# Designing a minibinder against GrpE

The starting design is a 91-residue minibinder directed at GrpE from a candidate-phylum bacterium.

Target sequence: MTNTQDNTNTQDNTDIPDNTDNTEEKITEETQEVLELTDIEKLEEENKNLNDKLLRTTADIQNMKRRAIEERITARFDGAKNLLTPMVKTIDDLHRAFTHIPEDLQENKFIKSLQSIEESLTKTLVEQGVEFFGEVTEAFDANLHDSMMMDPNTEKNIIAQVFEKGVMLKGKVVRHAKVSVGSK

Starting design: DDDEEKLKRILKKVKEIAKELGLKDVFIFPKEDYTEVVIFVYDNEEIADKLVEKLKEFLSKEPNVRLSVYKEDGYVYISLIITNSGFNLTL

The two are predicted to dock like this:
Amino acid sequence: MTNTQDNTNTQDNTDIPDNTDNTEEKITEETQEVLELTDIEKLEEENKNLNDKLLRTTADIQNMKRRAIEERITARFDGAKNLLTPMVKTIDDLHRAFTHIPEDLQENKFIKSLQSIEESLTKTLVEQGVEFFGEVTEAFDANLHDSMMMDPNTEKNIIAQVFEKGVMLKGKVVRHAKVSVGSK
Amino acid sequence: DDDEEKLKRILKKVKEIAKELGLKDVFIFPKEDYTEVVIFVYDNEEIADKLVEKLKEFLSKEPNVRLSVYKEDGYVYISLIITNSGFNLTL
């Protein structure tokens, strides 16, 4: 309770200007009004404190949501990457083995069946959102490609040879392509 | 510069689409190679379908953005991966 609202400017809502006994009645009425204002000020302060706490708690919840979302996204991708990496490595090894098939076996039905299975595996990965990248003549990009060596016979900053295709899953890089880059 | 302006334009439009549908939970995760935007739609498949439809329409003009939709128990989680212009996705 503040005593700053002095008795001086008591404007009555009545037009009785010179009532000397108004002092005690005014003091009583002013005292009751000050008590009512004090209760209102307490409620306003509590309302402000509750609003401030609500704002802080809401911000904390948003930060917790953001952290939980980022952790979930990272865990989902890392789990898929950990499975996908060895699968792609095996497909690469299979594909490399097929380049060594003797010419007299190129039309062998069993070999053709194995090649079809490898193609089906690759197609299945593509259907799941896997993308392969890194082609000869593309521009080098350090976010996508690892330069293993320079090629003096190829235009500067152009992929000359692809040793290993890059892989991404739904727009996120799983592994960089391994390439040689022109230095001409 | 050009990549940063493209990113700002895409983010602005995504936020506008989300706001049109009354969606407040739009989270932006900048990374070195890309920016991921995540939107949650709780218990409202109709709103989730509208969001995906509007995003697909907008994104048909943006070749460096990937949209993924994950349906979970009680909500739909939409992910946008926005890559820099140097990102080359071969067919």

The binder lays a four-stranded sheet against a target helix running through Lys65 to Arg76. Binder Phe27, Phe29, Val38, Phe40 and Tyr77 cover the helix around its Ile69 and Ile73, with salt bridges alongside. Binder Tyr34, Glu36 and Ile81 reach a neighboring patch around target Gly171 and Lys172.

All structures are computed, and each edit's effect is inferred from how a structure prediction model rates the interface, not from experiment. Edits always refer to the binder, and each design is compared with the parent sequence, the best so far.

## Design 1

Isoleucine 81 to valine scores far above the parent sequence and is carried forward. Both side chains sit on the fourth strand against target Gly171 and Lys172, and binder Tyr70 now hydrogen-bonds to target Lys170. Losing one carbon may let the sheet settle more comfortably here.

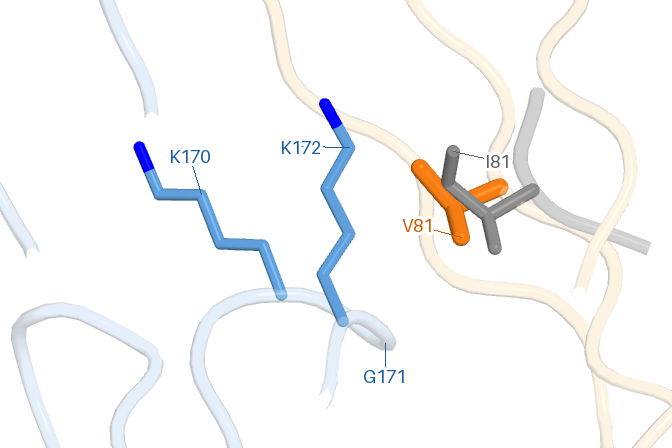
Isoleucine 81 to valine beside target Lys170, Gly171 and Lys172, with the old side chain gray, the new one orange and target residues blue. Throughout, dashed lines are the polar contacts of just the one model drawn; the description keeps to bonds found in a majority of the models.

## Design 2

Leucine 67 to methionine with tyrosine 70 to tryptophan ranks far worse. Position 67 stays off the interface. Trp70, on the third strand, still touches target Arg76 but trades the Lys170 hydrogen bond for simple packing. Binder Phe29 and Glu36 lose target Ile73. Either edit could be responsible.

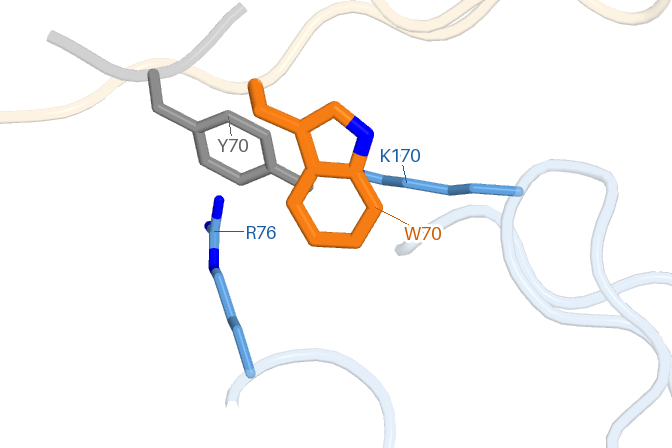
Tyrosine 70 to tryptophan with target Arg76 and Lys170.

## Design 3

Phenylalanine 29 to threonine is predicted to be very harmful. The first-strand ring spans target Arg66, Ile69, Glu70 and Ile73, and without it the binder cannot be placed reliably. A small polar side chain probably leaves that surface uncovered.

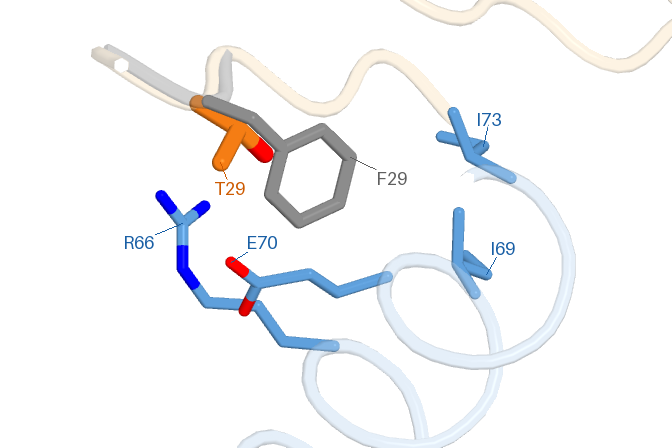
Phenylalanine 29 to threonine, laid onto the parent's pose, with target Arg66, Ile69, Glu70 and Ile73.

## Design 4

Valine 81 to tyrosine scores far below the parent sequence, and the binding arrangement becomes uncertain. Valine lies against target Gly171 and Lys172, where a large ring probably lacks room. This fits valine's advantage over isoleucine.

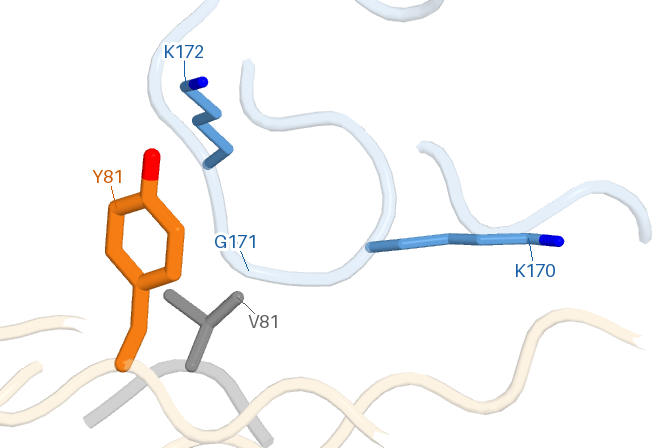
Valine 81 to tyrosine near target Lys170, Gly171 and Lys172.

## Design 5

Together, tyrosine 70 to tryptophan, asparagine 84 to lysine and threonine 90 to asparagine rank worse. Neither loop position, 84 or 90, holds a steady contact. The hydrogen bond to target Lys170 again disappears, and binder Phe29 loses target Ile73. New loop contacts with target Glu131, Asn143 and Met168 apparently do not compensate.

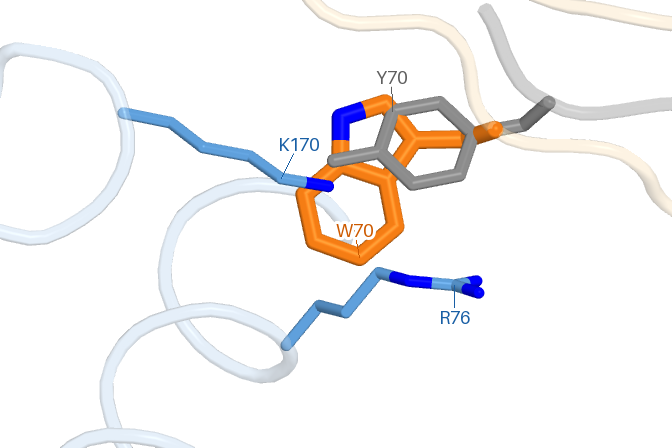
Tyrosine 70 to tryptophan beside target Arg76 and Lys170.

## Design 6

With phenylalanine 29 to isoleucine, the binder is predicted to bind far worse and has no dependable placement. Isoleucine is hydrophobic, so that property alone seems insufficient. The breadth of the flat ring across target Ile69 and Ile73 probably matters.

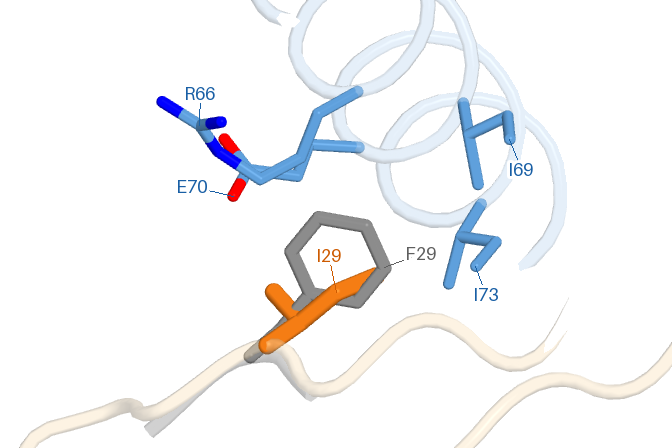
Phenylalanine 29 to isoleucine with target Arg66, Ile69, Glu70 and Ile73.

## Design 7

Lysine 13 to arginine, tyrosine 70 to tryptophan and threonine 83 to glutamine together score below the parent sequence. Helical position 13 is off the interface. Gln83 hydrogen-bonds to the backbone of target Gly171, which threonine only grazed. However, position 70 loses its hydrogen bond, and binder Glu36 leaves target Ile73. A new hydrogen bond does not guarantee a better design.

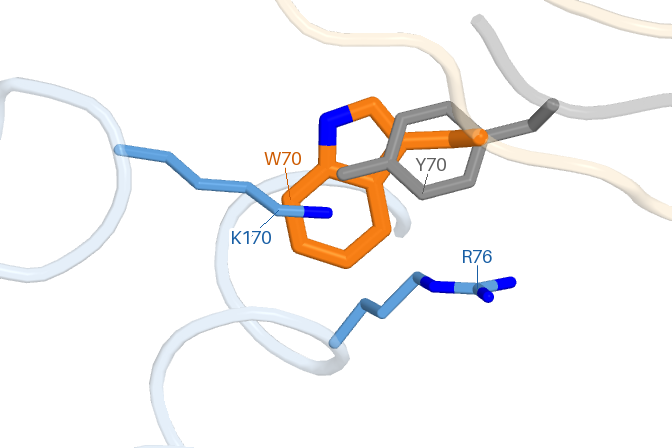
Tyrosine 70 to tryptophan near target Arg76 and Lys170.

## Design 8

Phenylalanine 29 to leucine plus tyrosine 77 to phenylalanine ranks far worse, leaving the pose unresolved. In the parent, Tyr77 only brushes target Ile73 and Arg76. Earlier results make the lost ring at 29 the likelier cause, although the edits are not separated.

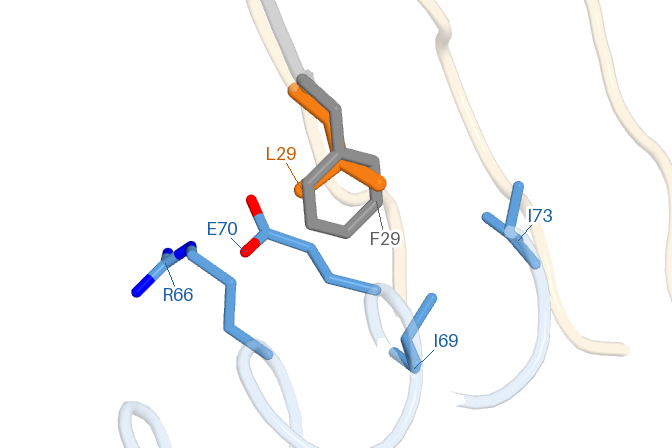
Phenylalanine 29 to leucine with target Arg66, Ile69, Glu70 and Ile73.

## Design 9

Phenylalanine 40 to leucine, tyrosine 70 to tryptophan and lysine 71 to proline are jointly predicted to be helpful, and all are kept. Leu40, on the second strand, preserves the hydrophobic contact with target Ile69. Trp70 rests against target Arg76, while binder Ser68 picks up target Lys170. Pro71 makes no steady contact but may restrict the backbone beside tryptophan. Since Trp70 also appears in poorer designs, the accompanying edits seem to matter.

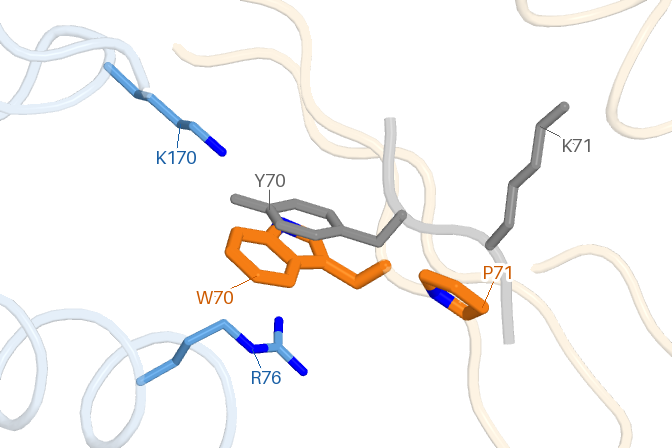
Tyrosine 70 to tryptophan and lysine 71 to proline, with target Arg76 and Lys170.

## Design 10

Tryptophan 70 to tyrosine with valine 81 to isoleucine ranks worse. Tyr70 merely grazes target Arg72, without recovering its hydrogen bond, and Ile81 loses hold of target Gly171 and Lys172. This agrees with the earlier preference for valine, though either reversal may contribute.

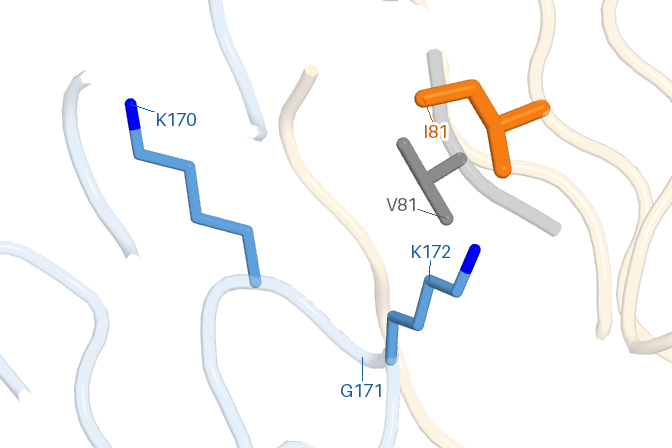
Valine 81 to isoleucine near target Lys170, Gly171 and Lys172.

## Design 11

Isoleucine 28 to glutamate, glutamate 36 to threonine and phenylalanine 87 to alanine score far below the parent sequence. The pose shifts. Position 28 keeps its backbone hydrogen bond to target Arg66, and position 87 has no steady contact before or after. Thr36 is short and uncharged, so it loses the salt bridge to target Lys172 and scarcely reaches target Ile73, a plausible cause.

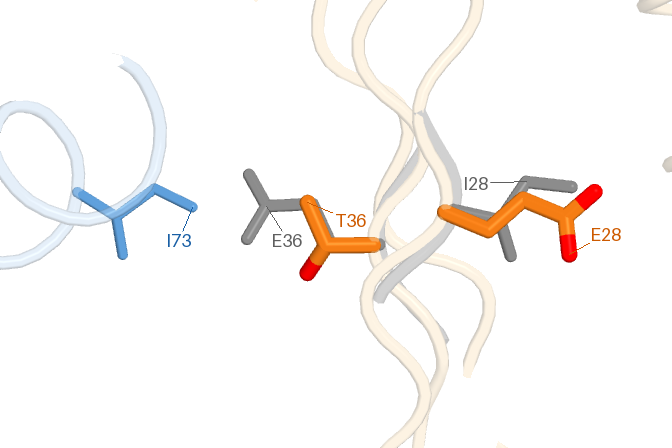
Glutamate 36 to threonine and isoleucine 28 to glutamate, with target Ile73 and the old binder laid onto the new pose.

## Design 12

Phenylalanine 58 to tyrosine is predicted to be harmless but brings no clear gain, so the parent sequence stays. This second-helix position is off the interface. Binder Phe87 gains contacts with target Leu144 and Met168, to little effect.

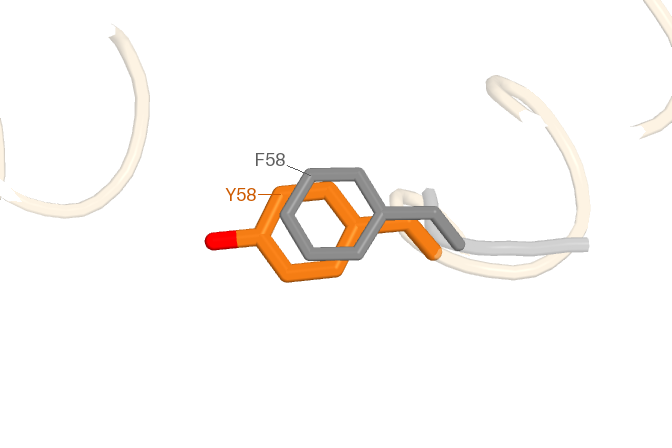
Phenylalanine 58 to tyrosine, with no target residue close enough to draw.

## Design 13

Aspartate 33 to asparagine with glutamate 72 to lysine is predicted to bind far worse, and no reliable pose emerges. In the parent, loop residue Asp33 touches target Asn143, while Glu72 forms salt bridges with target Arg72 and Arg76. Lysine probably turns that attraction into repulsion, though the edit at 33 may contribute.

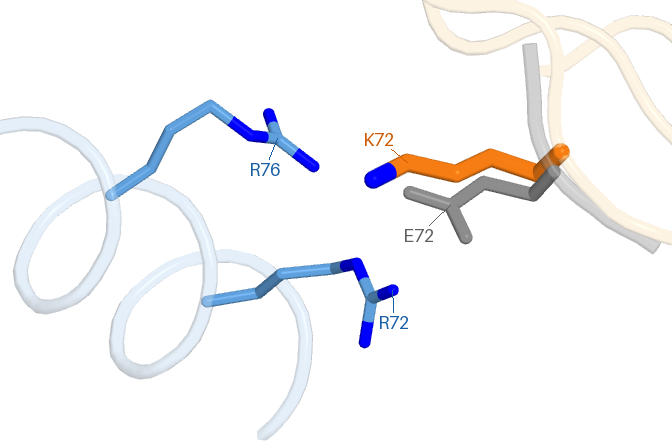
Glutamate 72 to lysine, laid onto the parent's pose, with target Arg72 and Arg76.

## Design 14

Valine 76 to isoleucine with isoleucine 78 to valine ranks better and becomes the parent sequence. Neither fourth-strand position contacts the target steadily, so the effect is probably indirect, perhaps through internal packing. Binder Trp70 gains target Ile73, and binder Asp73 pairs with target Arg72, although binder Glu72 loses its salt bridge to target Arg76.

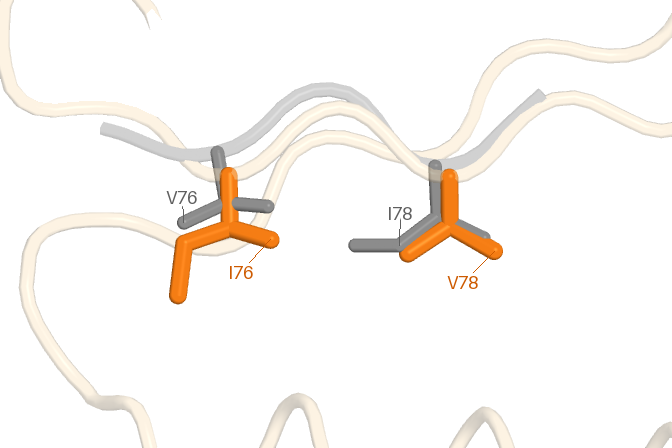
Valine 76 to isoleucine and isoleucine 78 to valine, with no target residue close enough to draw.

## Design 15

Phenylalanine 29 to proline plus arginine 66 to histidine scores far below the parent sequence, with no trustworthy placement. Proline removes the aromatic ring and suits strands poorly. Histidine, shorter and mostly neutral, is unlikely to keep arginine's salt bridge to target Glu131. Either could explain the result.

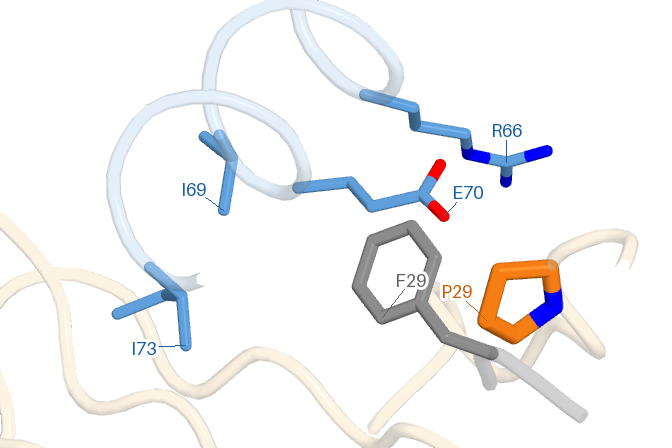
Phenylalanine 29 to proline with target Arg66, Ile69, Glu70 and Ile73.

## Design 16

Tyrosine 34 to alanine and leucine 91 to asparagine are together predicted to be very harmful. Second-strand Tyr34 lay against target Lys172, and terminal Leu91 against target Glu131. Both contacts vanish, probably because the replacements offer less nonpolar surface, but their separate costs are unknown.

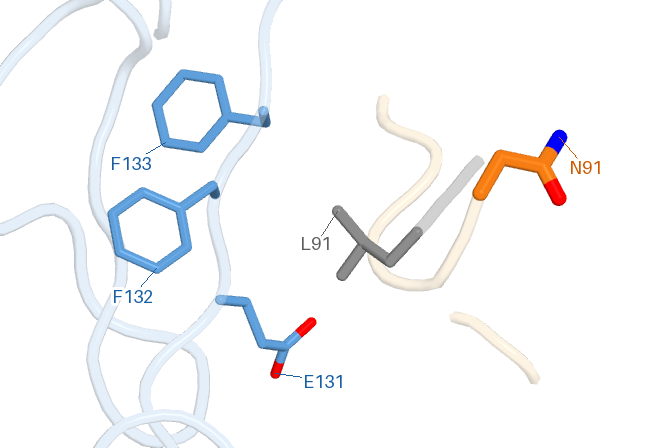
Leucine 91 to asparagine near target Glu131, Phe132 and Phe133.

## What the predictions favor

Design 14 is the best overall, ranking far better than the start with a confidently predicted interface. It carries Leu40, Trp70, Pro71, Ile76, Val78 and Val81.

Final sequence: DDDEEKLKRILKKVKEIAKELGLKDVFIFPKEDYTEVVILVYDNEEIADKLVEKLKEFLSKEPNVRLSVWPEDGYIYVSLVITNSGFNLTL

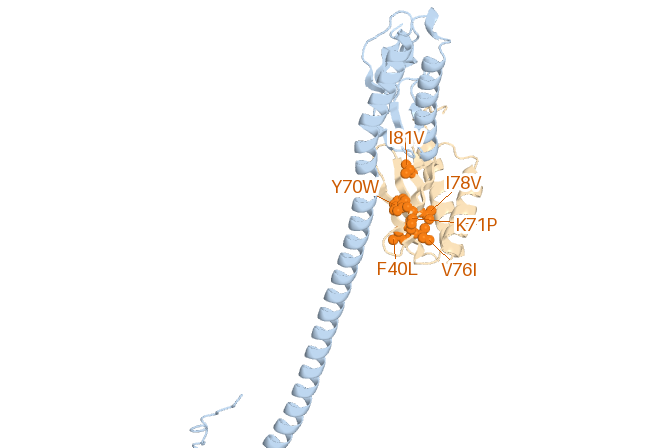
The final complex, with the target pale blue, the binder pale orange and side chains that differ from the start as orange spheres.

The clearest preferences are phenylalanine at binder position 29, spread across target Ile69 and Ile73, and compact valine at 81, against target Gly171 and Lys172. Binder Phe27, Val38 and Leu40 add hydrophobic cover on the helix. Trp70 joins them, but is favored only alongside Leu40 and Pro71.

Evidence from combined edits also favors complementary charges: binder Glu36 facing target Lys172, Glu72 and Asp73 facing target Arg72, and Arg66 facing target Glu131. It likewise supports keeping bulk at binder Tyr34 and Leu91.

The predictions argue against removing the ring at 29, enlarging 81, or placing a positive charge opposite the target's arginines.